# Mutating a nanobody against UPF0235 protein DRJ52_04090

A phenylalanine sat among isoleucines on the strands of the target, UPF0235 protein DRJ52_04090 from a Thermoprotei archaeon, forming a hydrophobic patch bordered by charged side chains. All structures and binding effects described here were computed, and none was measured.

Target sequence: MANYLIEDRDGVFLKVMVKSRAKANRIVGVEGDYLVVEIAAPPTAGRANTELLKFLRKELGVSQIAIIRGMRSRDKILFLRDADPAKVREAIEKILGESS

Starting nanobody: QVQLQESGGGLVQAGGSLRLSCAASGSSGYFLYAGWYRQAPGKQREFVAISYGSGSDYAGSVKGRFTISRDNAKNTVYLQMNSLEPEDTAVYYCNVYIGGRDYWGQGTQVTVSA

Modelled complex:
């Protein structure tokens, strides 16, 4: 079972694998325990990180998101402060599974 | 206001074990995350292990040998280090997020002799 979403009292942790230099920003699938996210930005000078956070705020409807590990790695742990785990899970599952 | 007390370092022969502890005092919160980093002489600080919610991650070089755990009631994070190698020699720093802020320990020396 993929375990990319971990609930916390104050929000939600997400494990993401970023694929930079993509054509568009997309949540594309799951590899291992990581949600795979394509980002239309190069990985240099924090550009992919900035674009990732901006994209996920909009896509998941969350206002406070930070990288807690993996600032220089494609494999990241994010924290979505004050996010409702059920709503985040449903949004991701809809993106990934609704059309399959 | 928050103070971190690291302990458990020292000198050990290769193949041995050590258990590091890092206790936070002066906080009304709980660890959102807590982890360990290390820095060997002449090298950059590198990630070792992190605990967050019910999850944990490890650097590849320590996976299977090191185990992170924590006791939320005591606001303490532990690093059990088994099968130690000379390459594990470094100053180990705890890093915790508690009470809305990051904190870093002062570091504890771990020395693994051949």
């Amino acid at each position: 079972m993929a375990n990319y979403l971990i609930e916390d009292r104050d929000g939600v942790f997400l494990k993401v694998m970023v694929k930079s230099r993509a054509k568009a920003n997309r949540i594309v699938g799951v590899e291992g325990d990581y949600l795979v996210v394509e980002i239309a930005a190069p990985p240099t000078a924090g550009r992919a990180n900035t674009e990732l956070l901006k994209f996920l705020r909009k896509e998941l409807g969350v206002s406070q998101i930070a990288i807690i590990r993996g600032m220089r790695s494609r494999d990241k742990i994010l924290f979505l402060r004050d996010a409702d785990p059920a709503k985040v899970r449903e949004a991701i599952e809809k993106i990934l599974g609704e059309s399959s | 206001q928050v103070q971190l007390q690291e302990s458990g370092g020292g000198l050990v022969q290769a193949g041995g074990s050590l258990r590091l502890s890092c206790a936070a005092s002066g906080s009304s919160g709980y660890f959102l995350y807590a982890g360990w980093y290390r820095q060997a002489p002449g090298k950059q600080r590198e990630f070792v292990a992190i605990s967050y919610g019910s999850g944990s991650d490890y650097a590849g070089s320590v996976k299977g040998r090191f185990t992170i755990s924590r006791d939320n009631a005591k606001n303490t994070v532990y690093l059990q280090m088994n099968s130690l190698e000379p390459e594990d020699t470094a100053v180990y720093y705890c890093n915790v997020y508690i009470g809305g802020r990051d904190y870093w320990g002062q570091g504890t020396q771990v020395t693994v002799s051949a």

Numbering runs sequentially along each chain, without an antibody scheme. Every mutation was in the nanobody, and each mutant was compared with the parent, the best design up to that point.

## p.Tyr97Phe

The binder's Tyr97, in CDR3, hydrogen-bonded to target Arg81. Removing its hydroxyl was predicted to be tolerated, and the parent was kept. Phe97 only grazed Arg81, and binder Asp57 lost its salt bridge to target Arg69, suggesting that neither bond was essential.

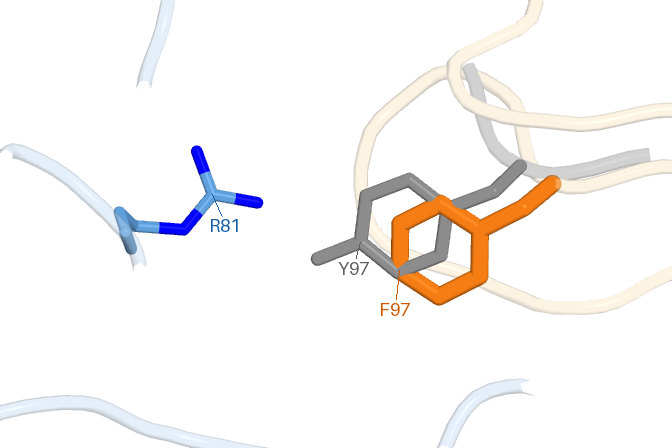
p.Tyr97Phe beside target Arg81, with the old side chain gray, the new one orange and target residues blue. The close-ups each come from a single predicted structure, whose polar contacts are dashed; the description keeps to bonds found in a majority of the models.

## p.Tyr97Lys

Lysine next replaced the same hydrogen-bonding tyrosine. Predicted affinity hardly moved, so Tyr97 stayed. Lys97 brought a positive charge close to the positive target Arg81 without evident cost, again implying a permissive position.

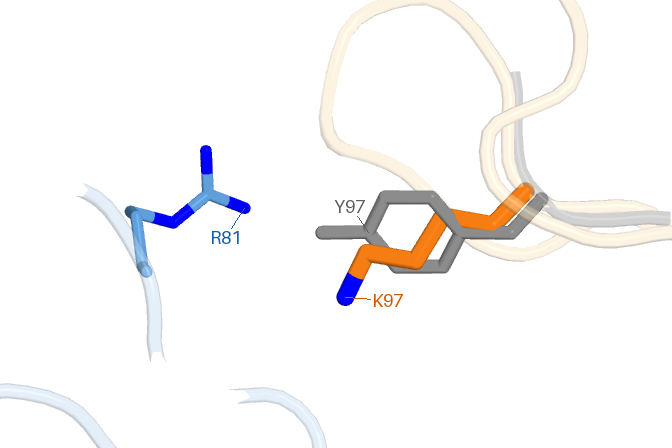
p.Tyr97Lys beside target Arg81.

## p.Gly55Tyr

Gly55, in CDR2, lay just within reach of target Ile6. With tyrosine there, the modelled interaction got weaker. The ring packed against Ile6, but the bridge from binder Asp57 to target Arg69 disappeared. So bulky a residue may have displaced the loop.

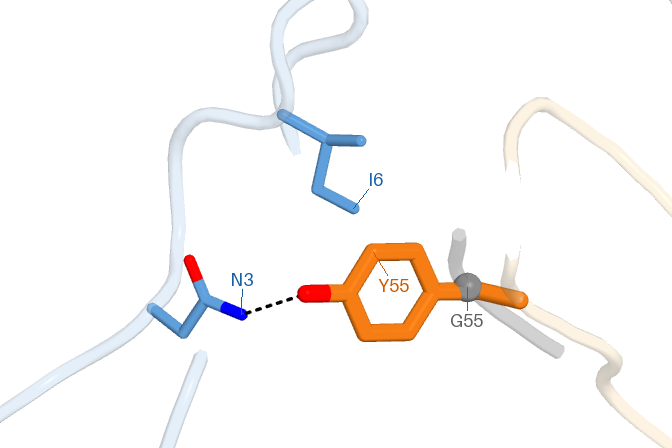
p.Gly55Tyr with target Asn3 and Ile6.

## p.Leu32Phe + p.Tyr52Asp

Leu32, in CDR1, rested on target Phe13 and Phe79, while Tyr52, in CDR2, covered Ile6, Phe13 and Ile77. Changing both was predicted to be severely damaging, and no reliable pose emerged. A charge on the hydrophobic patch was a plausible cause, though crowding by Phe32 could have contributed.

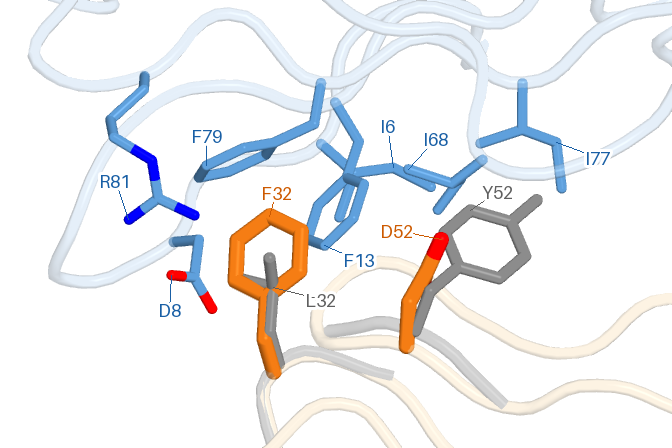
p.Leu32Phe + p.Tyr52Asp laid onto the parent's pose, near target Ile6, Phe13, Ile77 and Phe79.

## p.Tyr52Glu

Here Tyr52 alone changed, giving up its ring over target Ile6, Phe13 and Ile77. Predicted affinity decreased sharply, and the nanobody could not be placed with confidence. Burying a carboxylate means stripping away its water, a cost these hydrocarbon side chains probably could not repay.

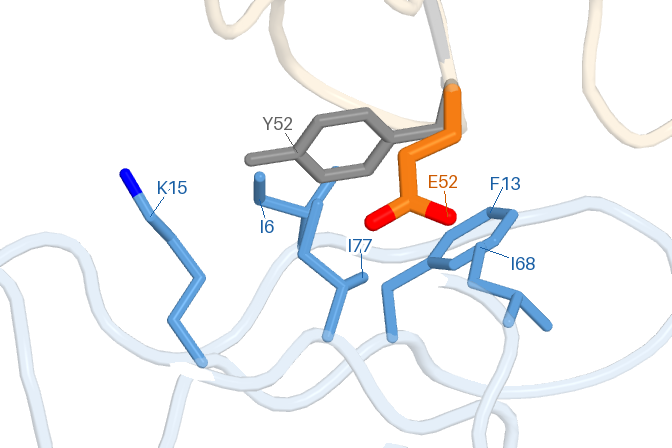
p.Tyr52Glu laid onto the parent's pose, near target Ile6, Phe13 and Ile77.

## p.Tyr30Phe + p.Tyr52Ala

Tyr30, in CDR1, hydrogen-bonded to target Asp8 and Asp10 and leaned on Arg9 and Asp10; Tyr52 covered the hydrophobic patch. The double substitution was computed to be highly unfavorable, leaving the pose uncertain. Loss of the hydroxyl at 30, of the ring at 52, or of both could have been responsible.

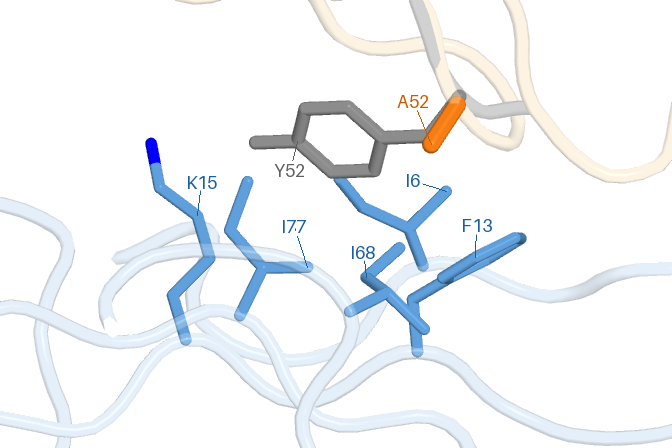
p.Tyr52Ala laid onto the parent's pose, near target Ile6, Phe13 and Ile77.

## p.Ile50Leu

Ile50, in CDR2, packed against target Arg69. Leucine left the modelled interaction essentially unchanged and was not adopted. It made the same contact, so either isomer apparently suited the arginine's hydrocarbon stem.

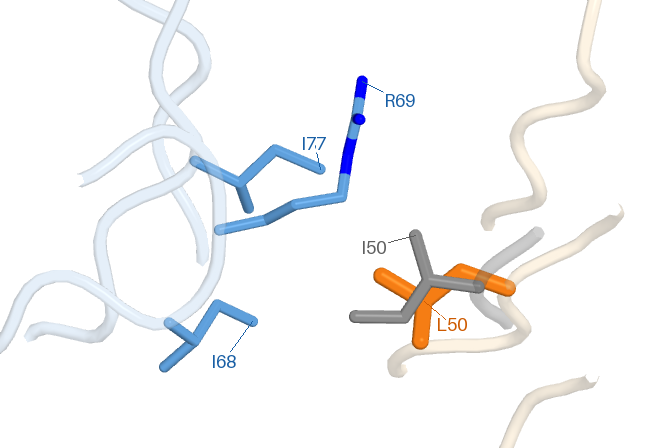
p.Ile50Leu with target Ile68, Arg69 and Ile77.

## p.Tyr52Met + p.Asp57Phe

This mutant altered both Tyr52, on the hydrophobic patch, and Asp57, the CDR2 residue that formed salt bridges with target Lys15 and Arg69. Predicted affinity fell steeply, and no dependable complex was obtained. Flexible methionine may have replaced the ring poorly, or the basic pair may have missed its acidic partner.

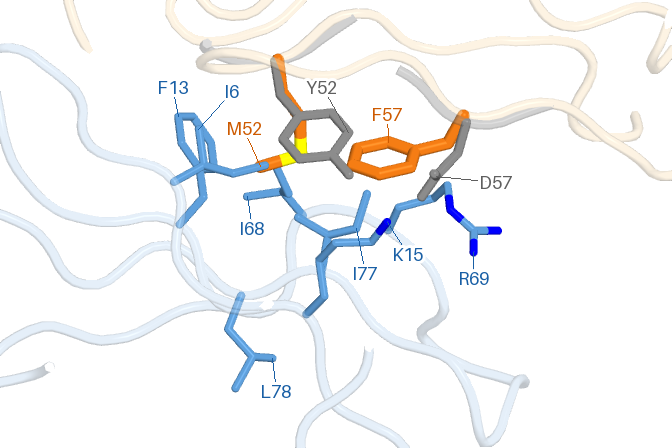
p.Tyr52Met + p.Asp57Phe laid onto the parent's pose, near target Phe13, Lys15 and Arg69.

## p.Tyr30Arg + p.Phe31Ile

Tyr30 hydrogen-bonded to target Asp8 and Asp10, whereas its neighbor Phe31 had no consistent contact. Replacing them increased predicted affinity, and this mutant became the parent.

Arg30 formed salt bridges with both aspartates and packed against target Arg9 despite their like charges. Ile31 made no lasting contact, and binder Asp57 lost its bridge to target Arg69. Charge pairing with the acidic loop was the likeliest explanation, although neither mutation was tested alone.

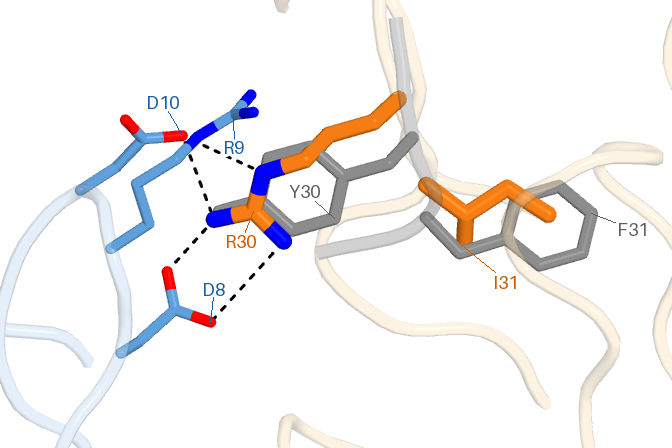
p.Tyr30Arg + p.Phe31Ile with target Asp8, Arg9 and Asp10.

## p.Tyr52Phe + p.Tyr97Asn

Tyr52 still lay on target Ile6, Phe13 and Ile77, while Tyr97 now only brushed Arg81. The modelled interaction got stronger with these two mutations, and both were carried forward.

Phe52 kept the hydrophobic contacts and also packed against target Lys15; Asn97 had no persistent partner. A ring without a hydroxyl may have suited the nonpolar surface better, but the two effects were not separated.

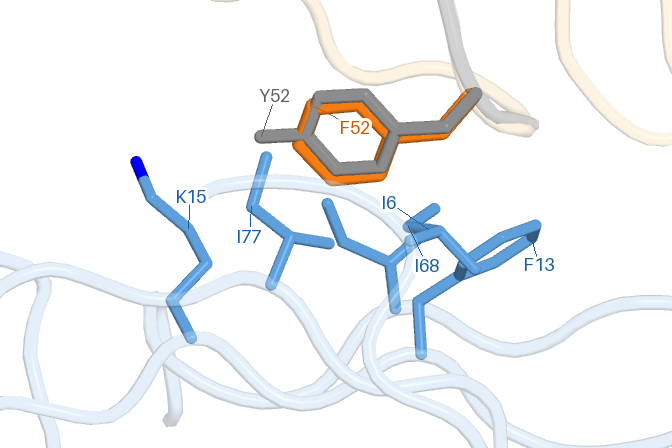
p.Tyr52Phe with target Ile6, Phe13, Lys15 and Ile77.

## p.Arg30Ile + p.Gly100Val

Arg30 bridged target Asp8 and Asp10, and Gly100, in CDR3, skimmed Arg81. Together the substitutions were predicted to be very damaging. Ile30 retained only a faint contact with target Arg9, while Val100 was as peripheral as the glycine had been. The lost salt bridges seemed the main cause.

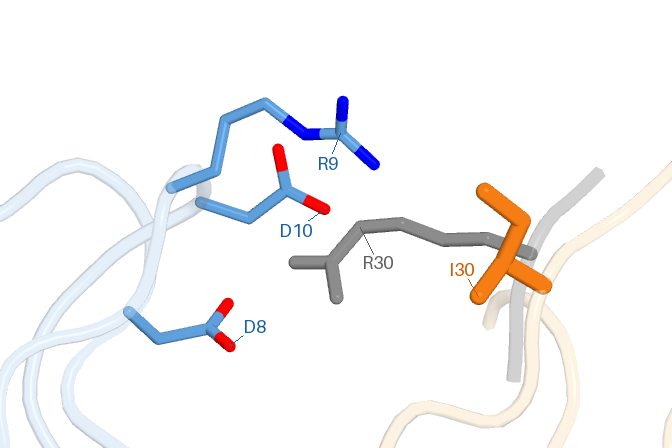
p.Arg30Ile with target Asp8, Arg9 and Asp10.

## p.Phe52Val + p.Ser54Gly

Phe52 spanned target Ile6, Phe13, Lys15 and Ile77, and nearby Ser54 lightly touched Ile6. Predicted affinity stayed about level, and the parent was retained.

Val52 packed only on Phe13 and Ile77, and Gly54 remained marginal. However, binder Tyr33 gained target Phe13, the backbone of binder Ser56 hydrogen-bonded to target Lys15, and binder Asp57 packed against that lysine. These adjustments, perhaps eased by the flexible glycine, may have compensated for the missing ring.

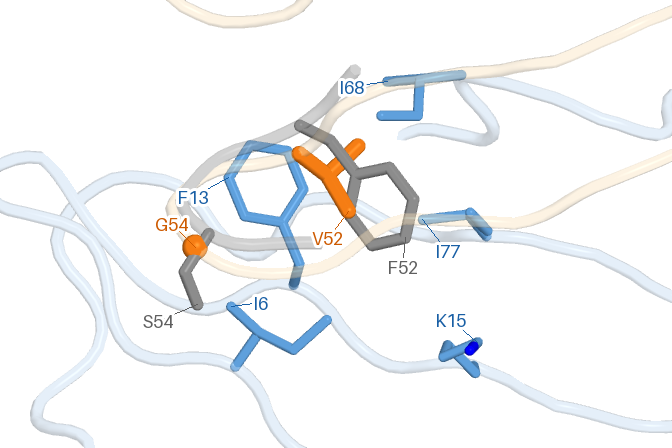
p.Phe52Val + p.Ser54Gly with target Ile6, Phe13, Lys15 and Ile77.

## p.Tyr33Glu + p.Gly55Phe

Tyr33, in CDR1, packed on target Ile68, and Gly55 sat at the edge of Ile6. This combination was computed to be strongly unfavorable and gave no trustworthy pose. Either mutation could have been at fault: one put an acid beside a hydrophobic residue, and the other put a ring where tyrosine had already fared poorly.

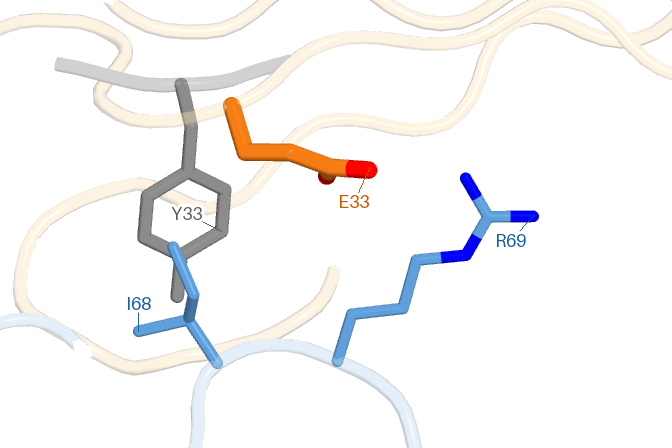
p.Tyr33Glu with target Ile68 and Arg69.

## p.Arg30Met + p.Phe52Ile

Arg30 engaged the target's acidic loop and Phe52 its hydrophobic patch. With both replaced, the modelled interaction got much weaker and the pose became unreliable. Methionine could not form salt bridges. Since valine had been accepted at 52, albeit alongside Gly54, position 30 was the stronger suspect.

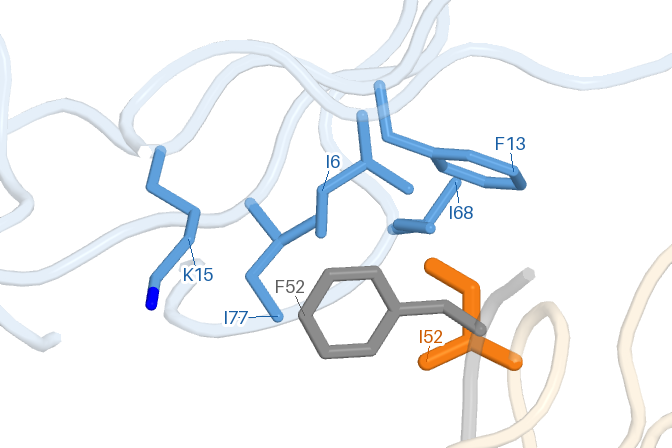
p.Phe52Ile with target Ile6, Phe13, Lys15 and Ile77.

## p.Gly55Ala

Gly55, still scarcely touching target Ile6, gained a methyl group. This was predicted to be advantageous, and the mutant became the parent. Ala55 packed against Ile6, and binder Tyr33 gained contact with target Phe13. The methyl probably filled a small gap without the crowding suspected for tyrosine.

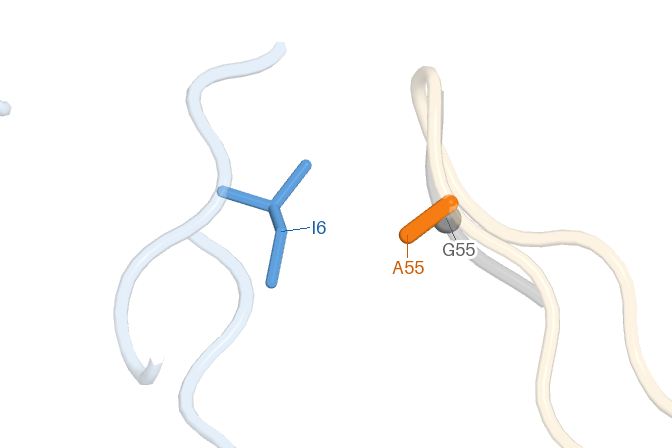
p.Gly55Ala beside target Ile6.

## p.Ala55Val + p.Gly100Leu

Ala55 rested on target Ile6, while Gly100 hardly reached Arg81. Enlarging both decreased predicted affinity. Val55 and Leu100 each packed against those respective partners, but binder Tyr33 lost target Phe13 and binder Ile50 lost target Ile68. Extra bulk at either position may have pushed the central contacts apart.

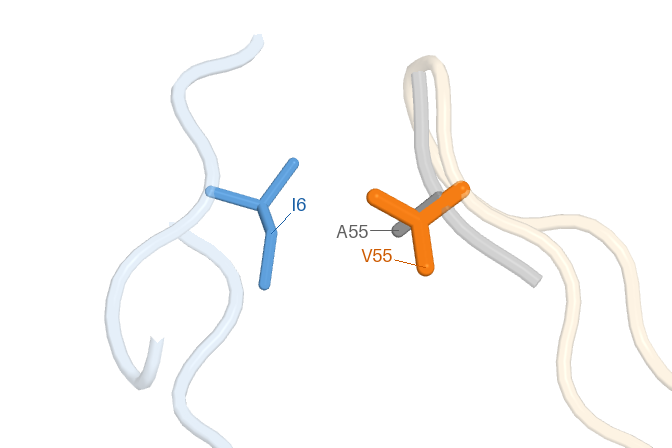
p.Ala55Val beside target Ile6.

## p.Gly53Pro

Gly53, in CDR2, made glancing contacts with target Ile6, Asp8 and Phe13. Proline brought a large drop in predicted affinity. It packed on Phe13, but binder Ile50 lost target Ile68. Proline restricts the backbone and may have excluded a loop shape that glycine allowed.

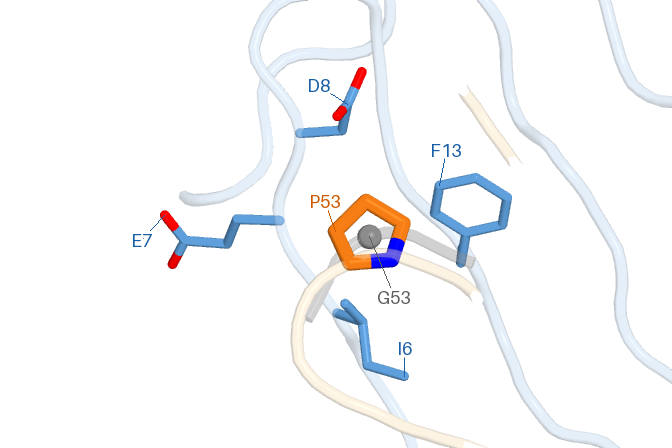
p.Gly53Pro with target Ile6, Glu7, Asp8 and Phe13.

## The final design

The best design carried p.Tyr30Arg + p.Phe31Ile + p.Tyr52Phe + p.Gly55Ala + p.Tyr97Asn. Its predicted affinity was far higher than that of the starting nanobody, and its interface was modelled with confidence.

Final nanobody: QVQLQESGGGLVQAGGSLRLSCAASGSSGRILYAGWYRQAPGKQREFVAISFGSASDYAGSVKGRFTISRDNAKNTVYLQMNSLEPEDTAVYYCNVNIGGRDYWGQGTQVTVSA

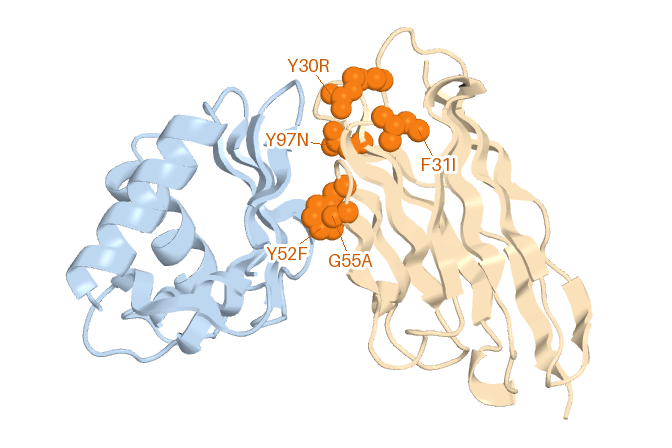
The final complex, with the target pale blue, the binder pale orange and side chains that differ from the start as orange spheres.

## What the target wanted from a binder

The predictions favored hydrophobic cover for the target's strands and a positive charge for its acidic loop. Binder Phe52 covered target Ile6, Phe13, Lys15 and Ile77, with valine workable alongside Gly54. Binder Leu32 and Tyr33 extended that cover across target Phe13, Phe79 and Ile68, and binder Arg30 paired with target Asp8 and Asp10.

Binder Phe47 and Ile50 packed against target Arg69, with leucine also accepted at 50. In the final model, binder Asp57 bridged Arg69 and hydrogen-bonded to target Tyr34, although that bridge came and went among the mutants. Alanine suited binder position 55, glycine suited 53, and 97 accepted varied chemistry.

The predictions argued against an acid at binder position 52, proline at 53 and a large ring at 55. Nonpolar residues at 30 also looked unfavorable, though they were only tried alongside other mutations.